# An antibody Fv against a Vibrionales DUF3305 protein

The binder covers a mixed surface on a DUF3305 domain-containing protein from Vibrionales, where helices and strands present nonpolar side chains alongside acidic ones. All structures and binding outcomes described here are computational predictions, and none comes from an assay.

Target sequence: MTLSKTEDRWPIECLIEAKEVTSGRWSVTQWQWADVILQPSSSGKPEGDAWILALELFRDERTDYRFNLSSQQPKLFLAIEEENERLKPITLTASQSIAGNFLDGDYLVLSIDMPLAIQAWMEAYIGRHGELLEQRRKKRKGAGRSSGK

Starting design: VH: EVQLVQSGAEVKKPGASVKVSCKASGYTFTDYAIHWVRQAPGQGLEWIGGILPLLQFTKYRQKFQGRVTMTADTSTSTVYMELSSLRSEDTAVYYCARGPSGVSSTITFYALDVWGQGTLVTVSS VL: DVQVTQSPSSLSASVGDRVTITCRSSQSLLYSNGFNRLSWYLHKPGKAPQLLIYEASNRASGVPDRFSGSGSGTDFTLTISSLQPEDFATYYCMQYSLFILTFGQGTKVEIK

A model of the two together, with the target as the first chain:
């Protein structure tokens, strides 16, 4: 994976941790999205707790980005495939619709507060491509990403 | 303390709609889902659907698809369940209940741990 | 679609009796994090349902020790070791998987 940030693609290192958490009178193992690293290691060799995924922006998702950025706390979402007690992060997105599609598909989805640098980068993207004037949500229910950037 | 407070009883005619509110307090509203469960007279508990306010995500039991709409207002920490085209068999007590979001960074009970007081909806000619 | 079936549908018992209610799921409820997404509820007429057991075996806060849950995967049991007068109620198991909730049909525990 290329570790260079562009105007529409930002490789992000995601730290996922298992924590023992007490809630009420019981203890559980919880998966937690513990941190994001905006400048991934140049080695490109993540450990078992760290994953490098690209945050990519698409023109037809700009309505979602505006919703996210306008919220009281903008979020990033990470879709995770669970396999034999192992977690494999598969998609990093700023789109709540894409995150919802993964929940509907029975994936684990985690969230984390969106770093200010990513918020500014997304604002710049919307500024370059303009606000989305047309809603594209009629394409299909539960659909993955549509075309292009 | 965590509380879910529902709107009052409703009497409706067949074919009408009803909208029941569920106001949450005592916790971070967007960290949890709210589910709706009803019990008709002489029947067991029946899940209707749920909403996750953080994602504006809804999931409905297939039986209610097309007749139920759930919405959330994060500014008031309130969820609404609207059921349309009412029939006599929709007469029931409707409960809201808090469940895990599946998206939160904090895992809670995989259970409905806090329940509203219930709202009686009566559909009669 | 995950289905859960309770047995028996009703039972009659006396105060002090040991009561056992079973719940069988059509699919495994044991998730990759090691938890069974199965819970038990008590419901009395005119009151909201009350959580008794979560994750198959953990008592919710304030639930008396006479209530216990056991089982894993597809077969689960709620046991009341010594039935008390306040325990006459209807009991439900519920599964939480795929963002869909399914209740068993209920088990009514009546005084003999």
């Amino acid at each position: 994976m290329t570790l260079s940030k562009t105007e529409d693609r930002w490789p992000i290192e995601c730290l996922i941790e298992a924590k023992e958490v007490t809630s009420g009178r019981w203890s559980v193992t919880q998966w937690q999205w513990a941190d994001v690293i905006l400048q991934p290691s140049s080695s490109g060799k993540p450990e078992g707790d760290a994953w490098i995924l690209a945050l990519e922006l698409f023109r037809d998702e700009r309505t979602d980005y505006r919703f996210n950025l306008s919220s009281q706390q903008p979020k990033l979402f990470l879709a995770i495939e669970e396999e034999n007690e192992r977690l494999k992060p598969i998609t990093l997105t700023a789109s709540q619709s894409i995150a919802g599609n993964f929940l509907d598909g029975d994936y684990l989805v985690l969230s984390i507060d969106m770093p200010l640098a990513i918020q500014a980068w997304m604002e710049a993207y919307i500024g370059r491509h303009g606000e989305l004037l047309e809603q594209r949500r009629k394409k299909r229910k539960g659909a993955g990403r549509s075309s292009g950037k | 303390e965590v509380q879910l407070v529902q709107s009052g009883a409703e009497v409706k005619k067949p074919g009408a709609s009803v909208k029941v509110s569920c106001k949450a307090s005592g916790y971070t509203f967007t960290d949890y889902a709210i589910h709706w469960v009803r019990q008709a007279p002489g029947q067991g508990l029946e899940w209707i659907g749920g909403i996750l306010p953080l994602l504006q995500f809804t999931k409905y039991r297939q039986k209610f698809q097309g007749r139920v709409t759930m919405t959330a207002d994060t500014s008031t920490s309130t969820v609404y369940m609207e059921l349309s085209s009412l029939r006599s068999e929709d007469t029931a007590v409707y409960y809201c209940a808090r469940g895990p979001s599946g998206v939160s960074s904090t895992i809670t009970f995989y259970a409905l741990d806090v329940w509203g007081q219930g709202t009686l909806v009566t559909v009669s000619s | 679609d995950v289905q859960v079936t309770q047995s028996p549908s009703s039972l009659s018992a006396s105060v002090g009796d040991r009561v056992t209610i079973t719940c069988r799921s059509s699919q495994s409820l044991l998730y990759s994090n090691g938890f069974n997404r199965l819970s038990w509820y008590l419901h009395k007429p005119g009151k909201a349902p009350q959580l008794l057991i979560y994750e198959a075996s953990n008592r919710a806060s304030g639930v008396p020790d006479r209530f216990s849950g056991s089982g894993s995967g597809t077969d689960f049991t709620l046991t009341i070791s010594s039935l008390q007068p306040e325990d006459f109620a209807t009991y439900y198991c519920m599964q939480y998987s795929l963002f869909i909730l399914t209740f068993g049909q209920g088990t009514k525990v009546e005084i003999k």

The prefixes H: and L: mark the binder's heavy and light chains, and unprefixed residues belong to the target. Numbering is sequential along each chain.

## CDR-H3 and the light-chain contacts

The first variant carries H:S105->Y, replacing a CDR-H3 serine that grazes W31, Q32 and S111. Its predicted effect on binding is unfavorable. The variant cannot be placed reliably on the target, so crowding by the larger ring is only a possible explanation.

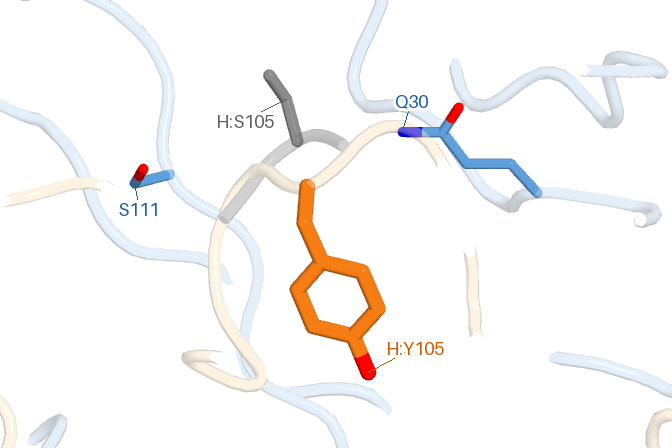
H:S105->Y laid onto the earlier pose near Q30 and S111, with the old side chain gray, the new one orange and target residues blue. Dashes in these pictures mark polar contacts in a single prediction; the text follows the consensus of the predictions, so the two can differ.

In CDR-L3, L:L98->K replaces a leucine resting against D106. The bottom line is improved predicted binding, and this variant becomes the working design. Lysine keeps the packing and adds a salt bridge to D106, probably suiting the carboxylate better than leucine does, although H:I107 loses contact with Q30.

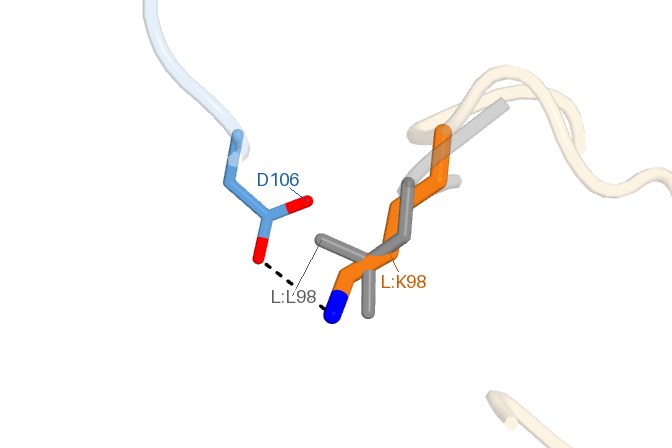
L:L98->K beside D106.

The next variant combines H:Y110->F, L:N33->H and L:Y54->M. Beforehand, H:Y110 has no stable contact, L:N33 brushes T29 and W31, and the framework residue L:Y54 packs and hydrogen-bonds with S23. Computed affinity exceeds that of the working design, so all three are kept. H:F110 meets S23, W26 and V28, L:H33 lies against W31, and L:M54 covers W26 and V28. L:L51 and L:A60 also reach W26, while L:S61 bonds to the R25 backbone. Burial of the tryptophans may explain the gain, but no single mutation can be credited.

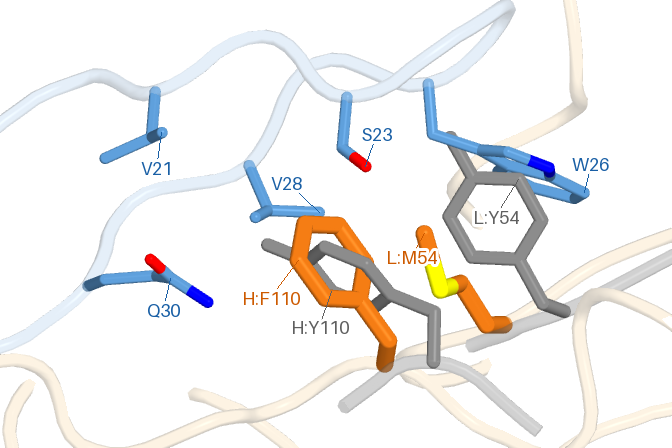
H:Y110->F and L:Y54->M near S23, W26 and V28.

H:S101->F alters a CDR-H3 serine with no lasting partner on the target. The prediction is favorable, and the mutation is carried forward. The ring settles against L103 and L108, plausibly burying nonpolar surface that serine leaves uncovered.

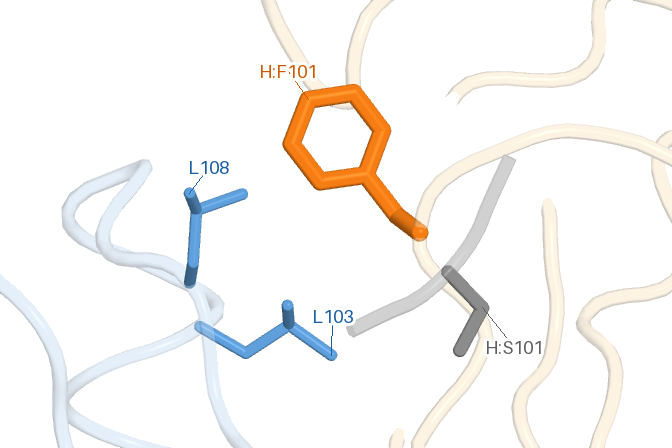
H:S101->F with L103 and L108.

## The target's strands and the R25 loop

H:T58->Y, H:S105->D and H:T108->S are tested together. In the working design, H:T58 has no regular contact, H:S105 forms backbone hydrogen bonds with W33 and S111, and H:T108 touches V28. The result is far poorer predicted binding. The binder shifts, with H:Y58 skimming K141, H:D105 bonding to Q32 in place of the backbone partners, and H:S108 disengaged. Lost backbone pairing is a likely cause, though the mutations are not separated.

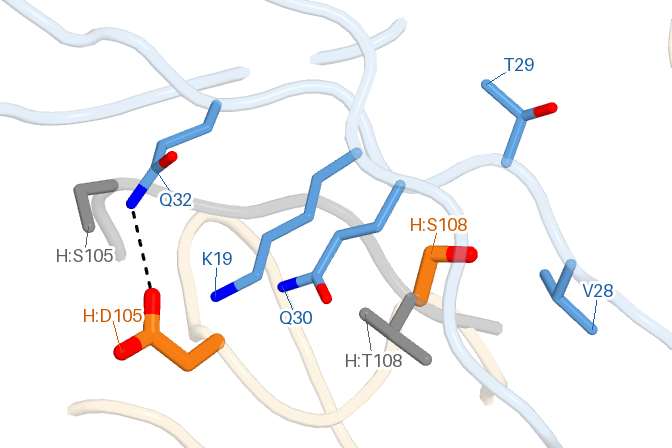
H:S105->D and H:T108->S near V28, Q30 and Q32, with the old binder laid onto the new pose.

H:S104->R, H:T106->N and H:T108->Q change the same stretch, where H:S104 pairs with the S111 backbone, H:T106 contacts Q30 and Q32, and H:T108 contacts V28. Modelled affinity trails that of the working design by a wide margin. In a shifted pose, H:N106 pairs with W31 and joins H:Q108 against L108, but H:R104 only brushes Q32 and the target's D113. The new contacts apparently cannot offset losing the S111 bond and contacts with A99, D104 and V109.

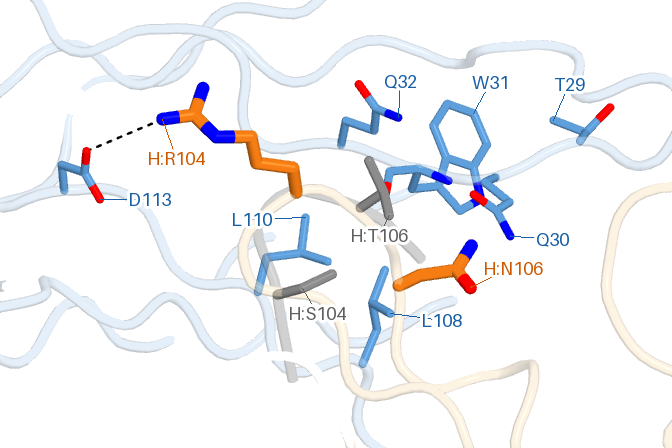
H:T106->N and H:S104->R near W31, Q32, L108 and the target's D113.

L:S61->Y replaces a CDR-L2 serine that lies against R25 and pairs with its backbone. Essentially no effect on binding is predicted, and serine stays. Tyrosine trades R25 for packing against G24, perhaps an even exchange.

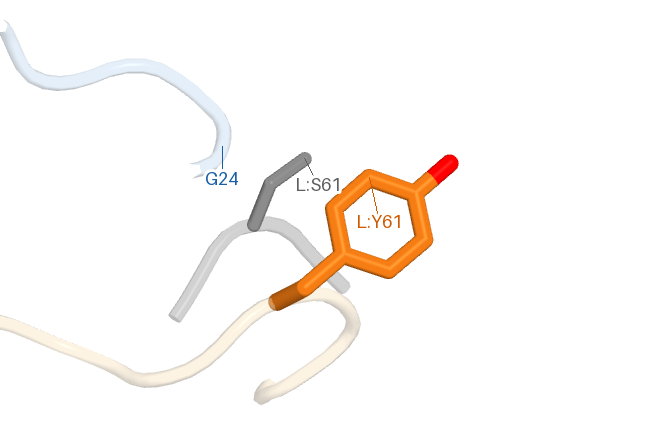
L:S61->Y beside G24, with the old binder laid onto the new pose.

Another variant joins H:S105->D, L:S61->T and L:F99->L. The heavy-chain serine pairs with W33 and S111, the light-chain serine pairs with R25, and L:F99 touches L103 while its backbone bonds to D106. On balance, predicted binding is far poorer. No dependable pose is available to explain this. H:S105->D is a suspect because it appears in two large losses, but it is never tested alone.

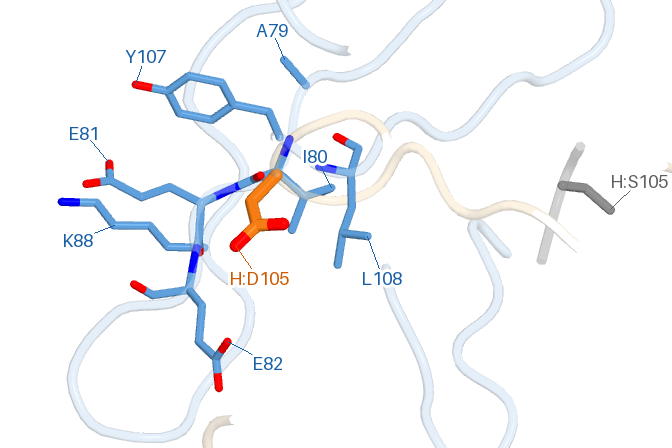
H:S105->D laid onto the earlier pose, with I80, E82, Y107 and L108 among the residues drawn.

## The helical patch at L103

In CDR-H2, H:L52->V shortens a side chain that contacts L103. Expected affinity surpasses that of the working design, and valine is adopted. It still touches L103, while H:L55 gains L103, H:V103 gains F77 and H:I107 gains I80. Some light-chain contacts lapse, including that of L:F99 with L103. The smaller residue may let the heavy-chain loops seat more closely.

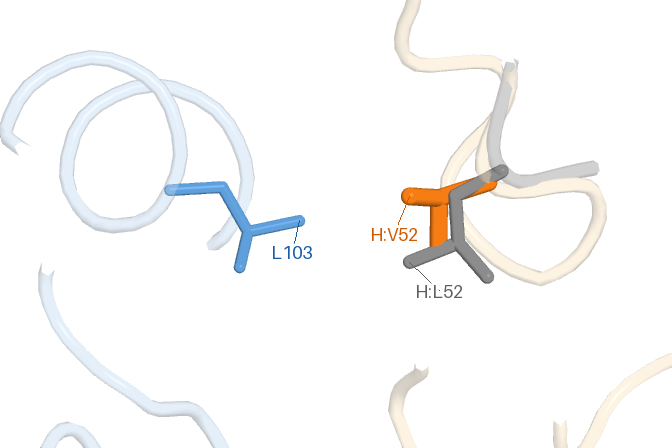
H:L52->V against L103.

## The surface around W26 and W31

H:D113->Q, L:F35->R and L:S61->G replace residues that respectively graze W26, lean on W31 and bond to the R25 backbone. The computed effect is neutral, and the working design stands. L:R35 packs and hydrogen-bonds with T29, while the other two make no persistent contact. The T29 interaction may compensate for those lost.

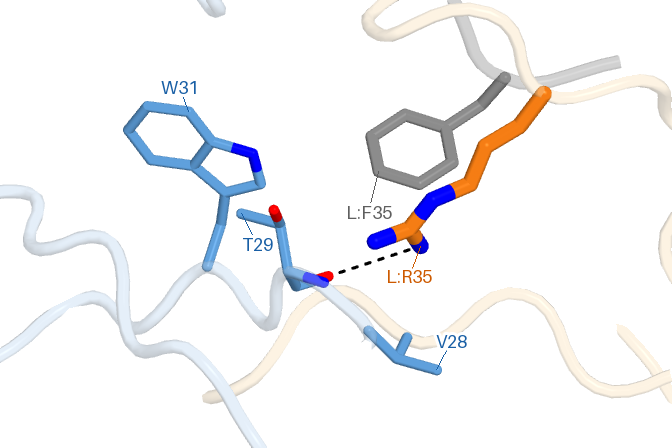
L:F35->R near V28, T29 and W31.

H:D113->L changes only the aspartate at the fringe of W26. In sum, predicted binding is unaffected, and aspartate remains. Leucine does pack against W26, but contacts with L87, D106 and L108 are lost elsewhere, possibly cancelling any benefit.

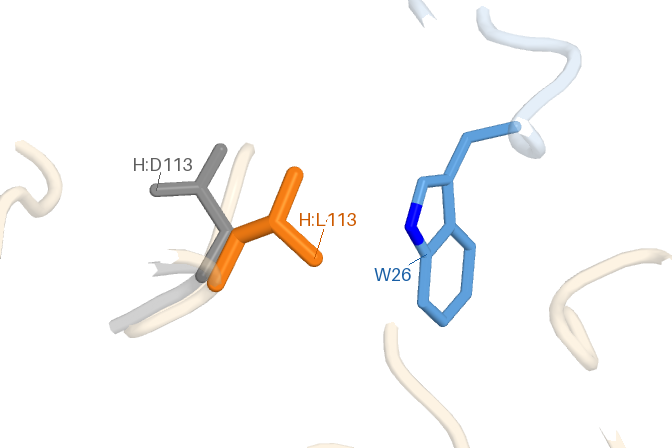
H:D113->L beside W26.

L:S61->D puts an acid in place of the serine paired with R25. Modelled affinity roughly equals that of the working design, which is retained. Aspartate holds no stable contact, while L:S32 and L:R37 gain polar interactions with E82 that may balance the loss.

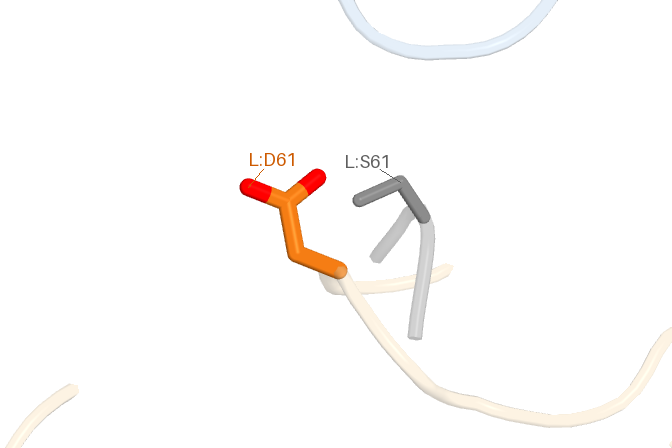
L:S61->D, with the old binder laid onto the new pose and no target residue close enough to draw.

L:S61->R gives the same partner of R25 a positive charge. No appreciable effect is predicted, and serine again stays. Arginine merely skims G24 and W26. Given the tyrosine and aspartate results, the R25 bonds appear dispensable.

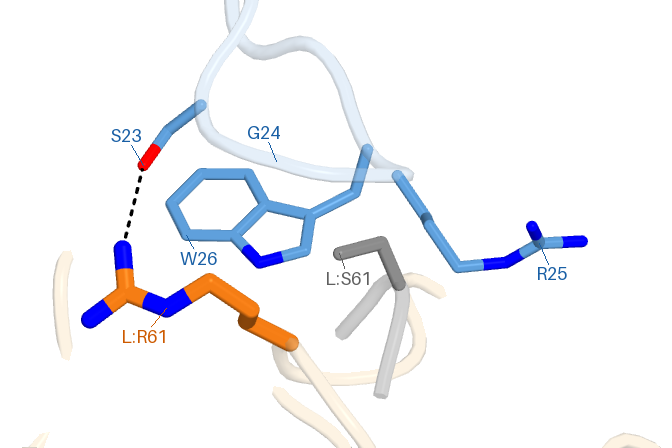
L:S61->R near S23, G24, R25 and W26.

H:Y32->N, H:F109->V and H:F110->M remove three aromatic rings. H:Y32 has no consistent contact, H:F109 lies on W31 and L108, and H:F110 lies on S23, W26 and V28. Overall, computed binding is about unchanged, and the mutations are not kept. H:N32 and H:V109 have no firm partners, and H:M110 only brushes S23 and W26. The contacts do not explain why losing this packing costs so little.

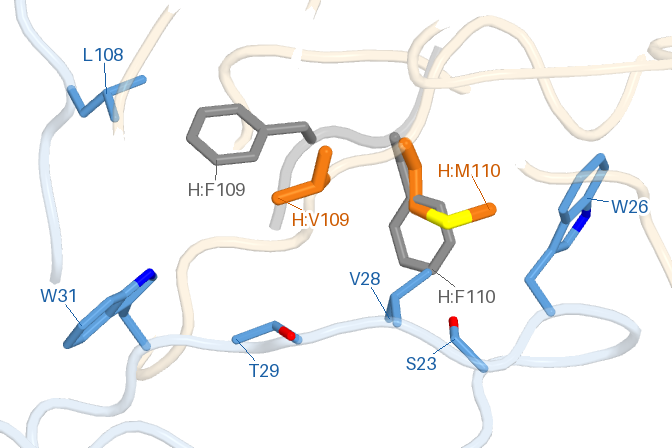
H:F110->M and H:F109->V near S23, W26, V28, W31 and L108.

## The interface as a whole

The best design carries H:L52->V, H:S101->F, H:Y110->F, L:N33->H, L:Y54->M and L:L98->K. It is predicted to bind far better than the start, and its interface is modelled with confidence.

Final design: VH: EVQLVQSGAEVKKPGASVKVSCKASGYTFTDYAIHWVRQAPGQGLEWIGGIVPLLQFTKYRQKFQGRVTMTADTSTSTVYMELSSLRSEDTAVYYCARGPFGVSSTITFFALDVWGQGTLVTVSS VL: DVQVTQSPSSLSASVGDRVTITCRSSQSLLYSHGFNRLSWYLHKPGKAPQLLIMEASNRASGVPDRFSGSGSGTDFTLTISSLQPEDFATYYCMQYSKFILTFGQGTKVEIK

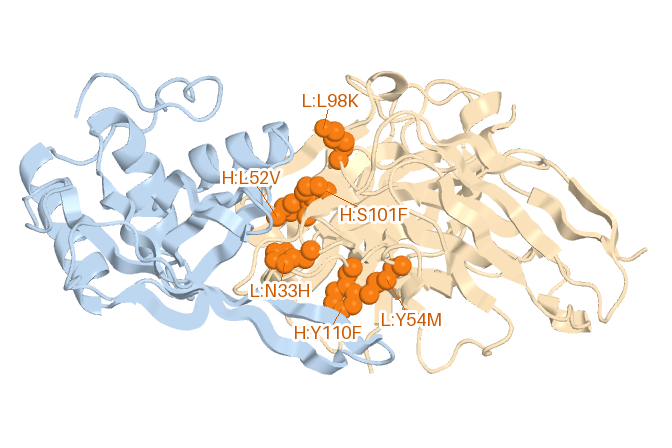
The final complex, with the target pale blue, the binder pale orange and side chains that differ from the start as orange spheres.

The predictions favor nonpolar cover over F77, L103 and L108, supplied by a compact H:V52, an aromatic H:F101, and H:L55, H:F57 and H:V103. They favor lysine at L:98 beside D106, although its salt bridge does not persist in every model, while H:K59 pairs with D104. Around W26 and W31, they prefer H:F110, L:M54 and L:H33 as a group. Positions L:61 and H:113 tolerate varied side chains without gain.

The predictions also favor preserving CDR-H3 from H:S104 to H:T108, where serines and threonines flank a well-packed H:I107 and the backbone pairs with W31, W33 and S111. Bulky or charged residues at H:104 and H:105 are best avoided, since every variant containing one is predicted to bind worse.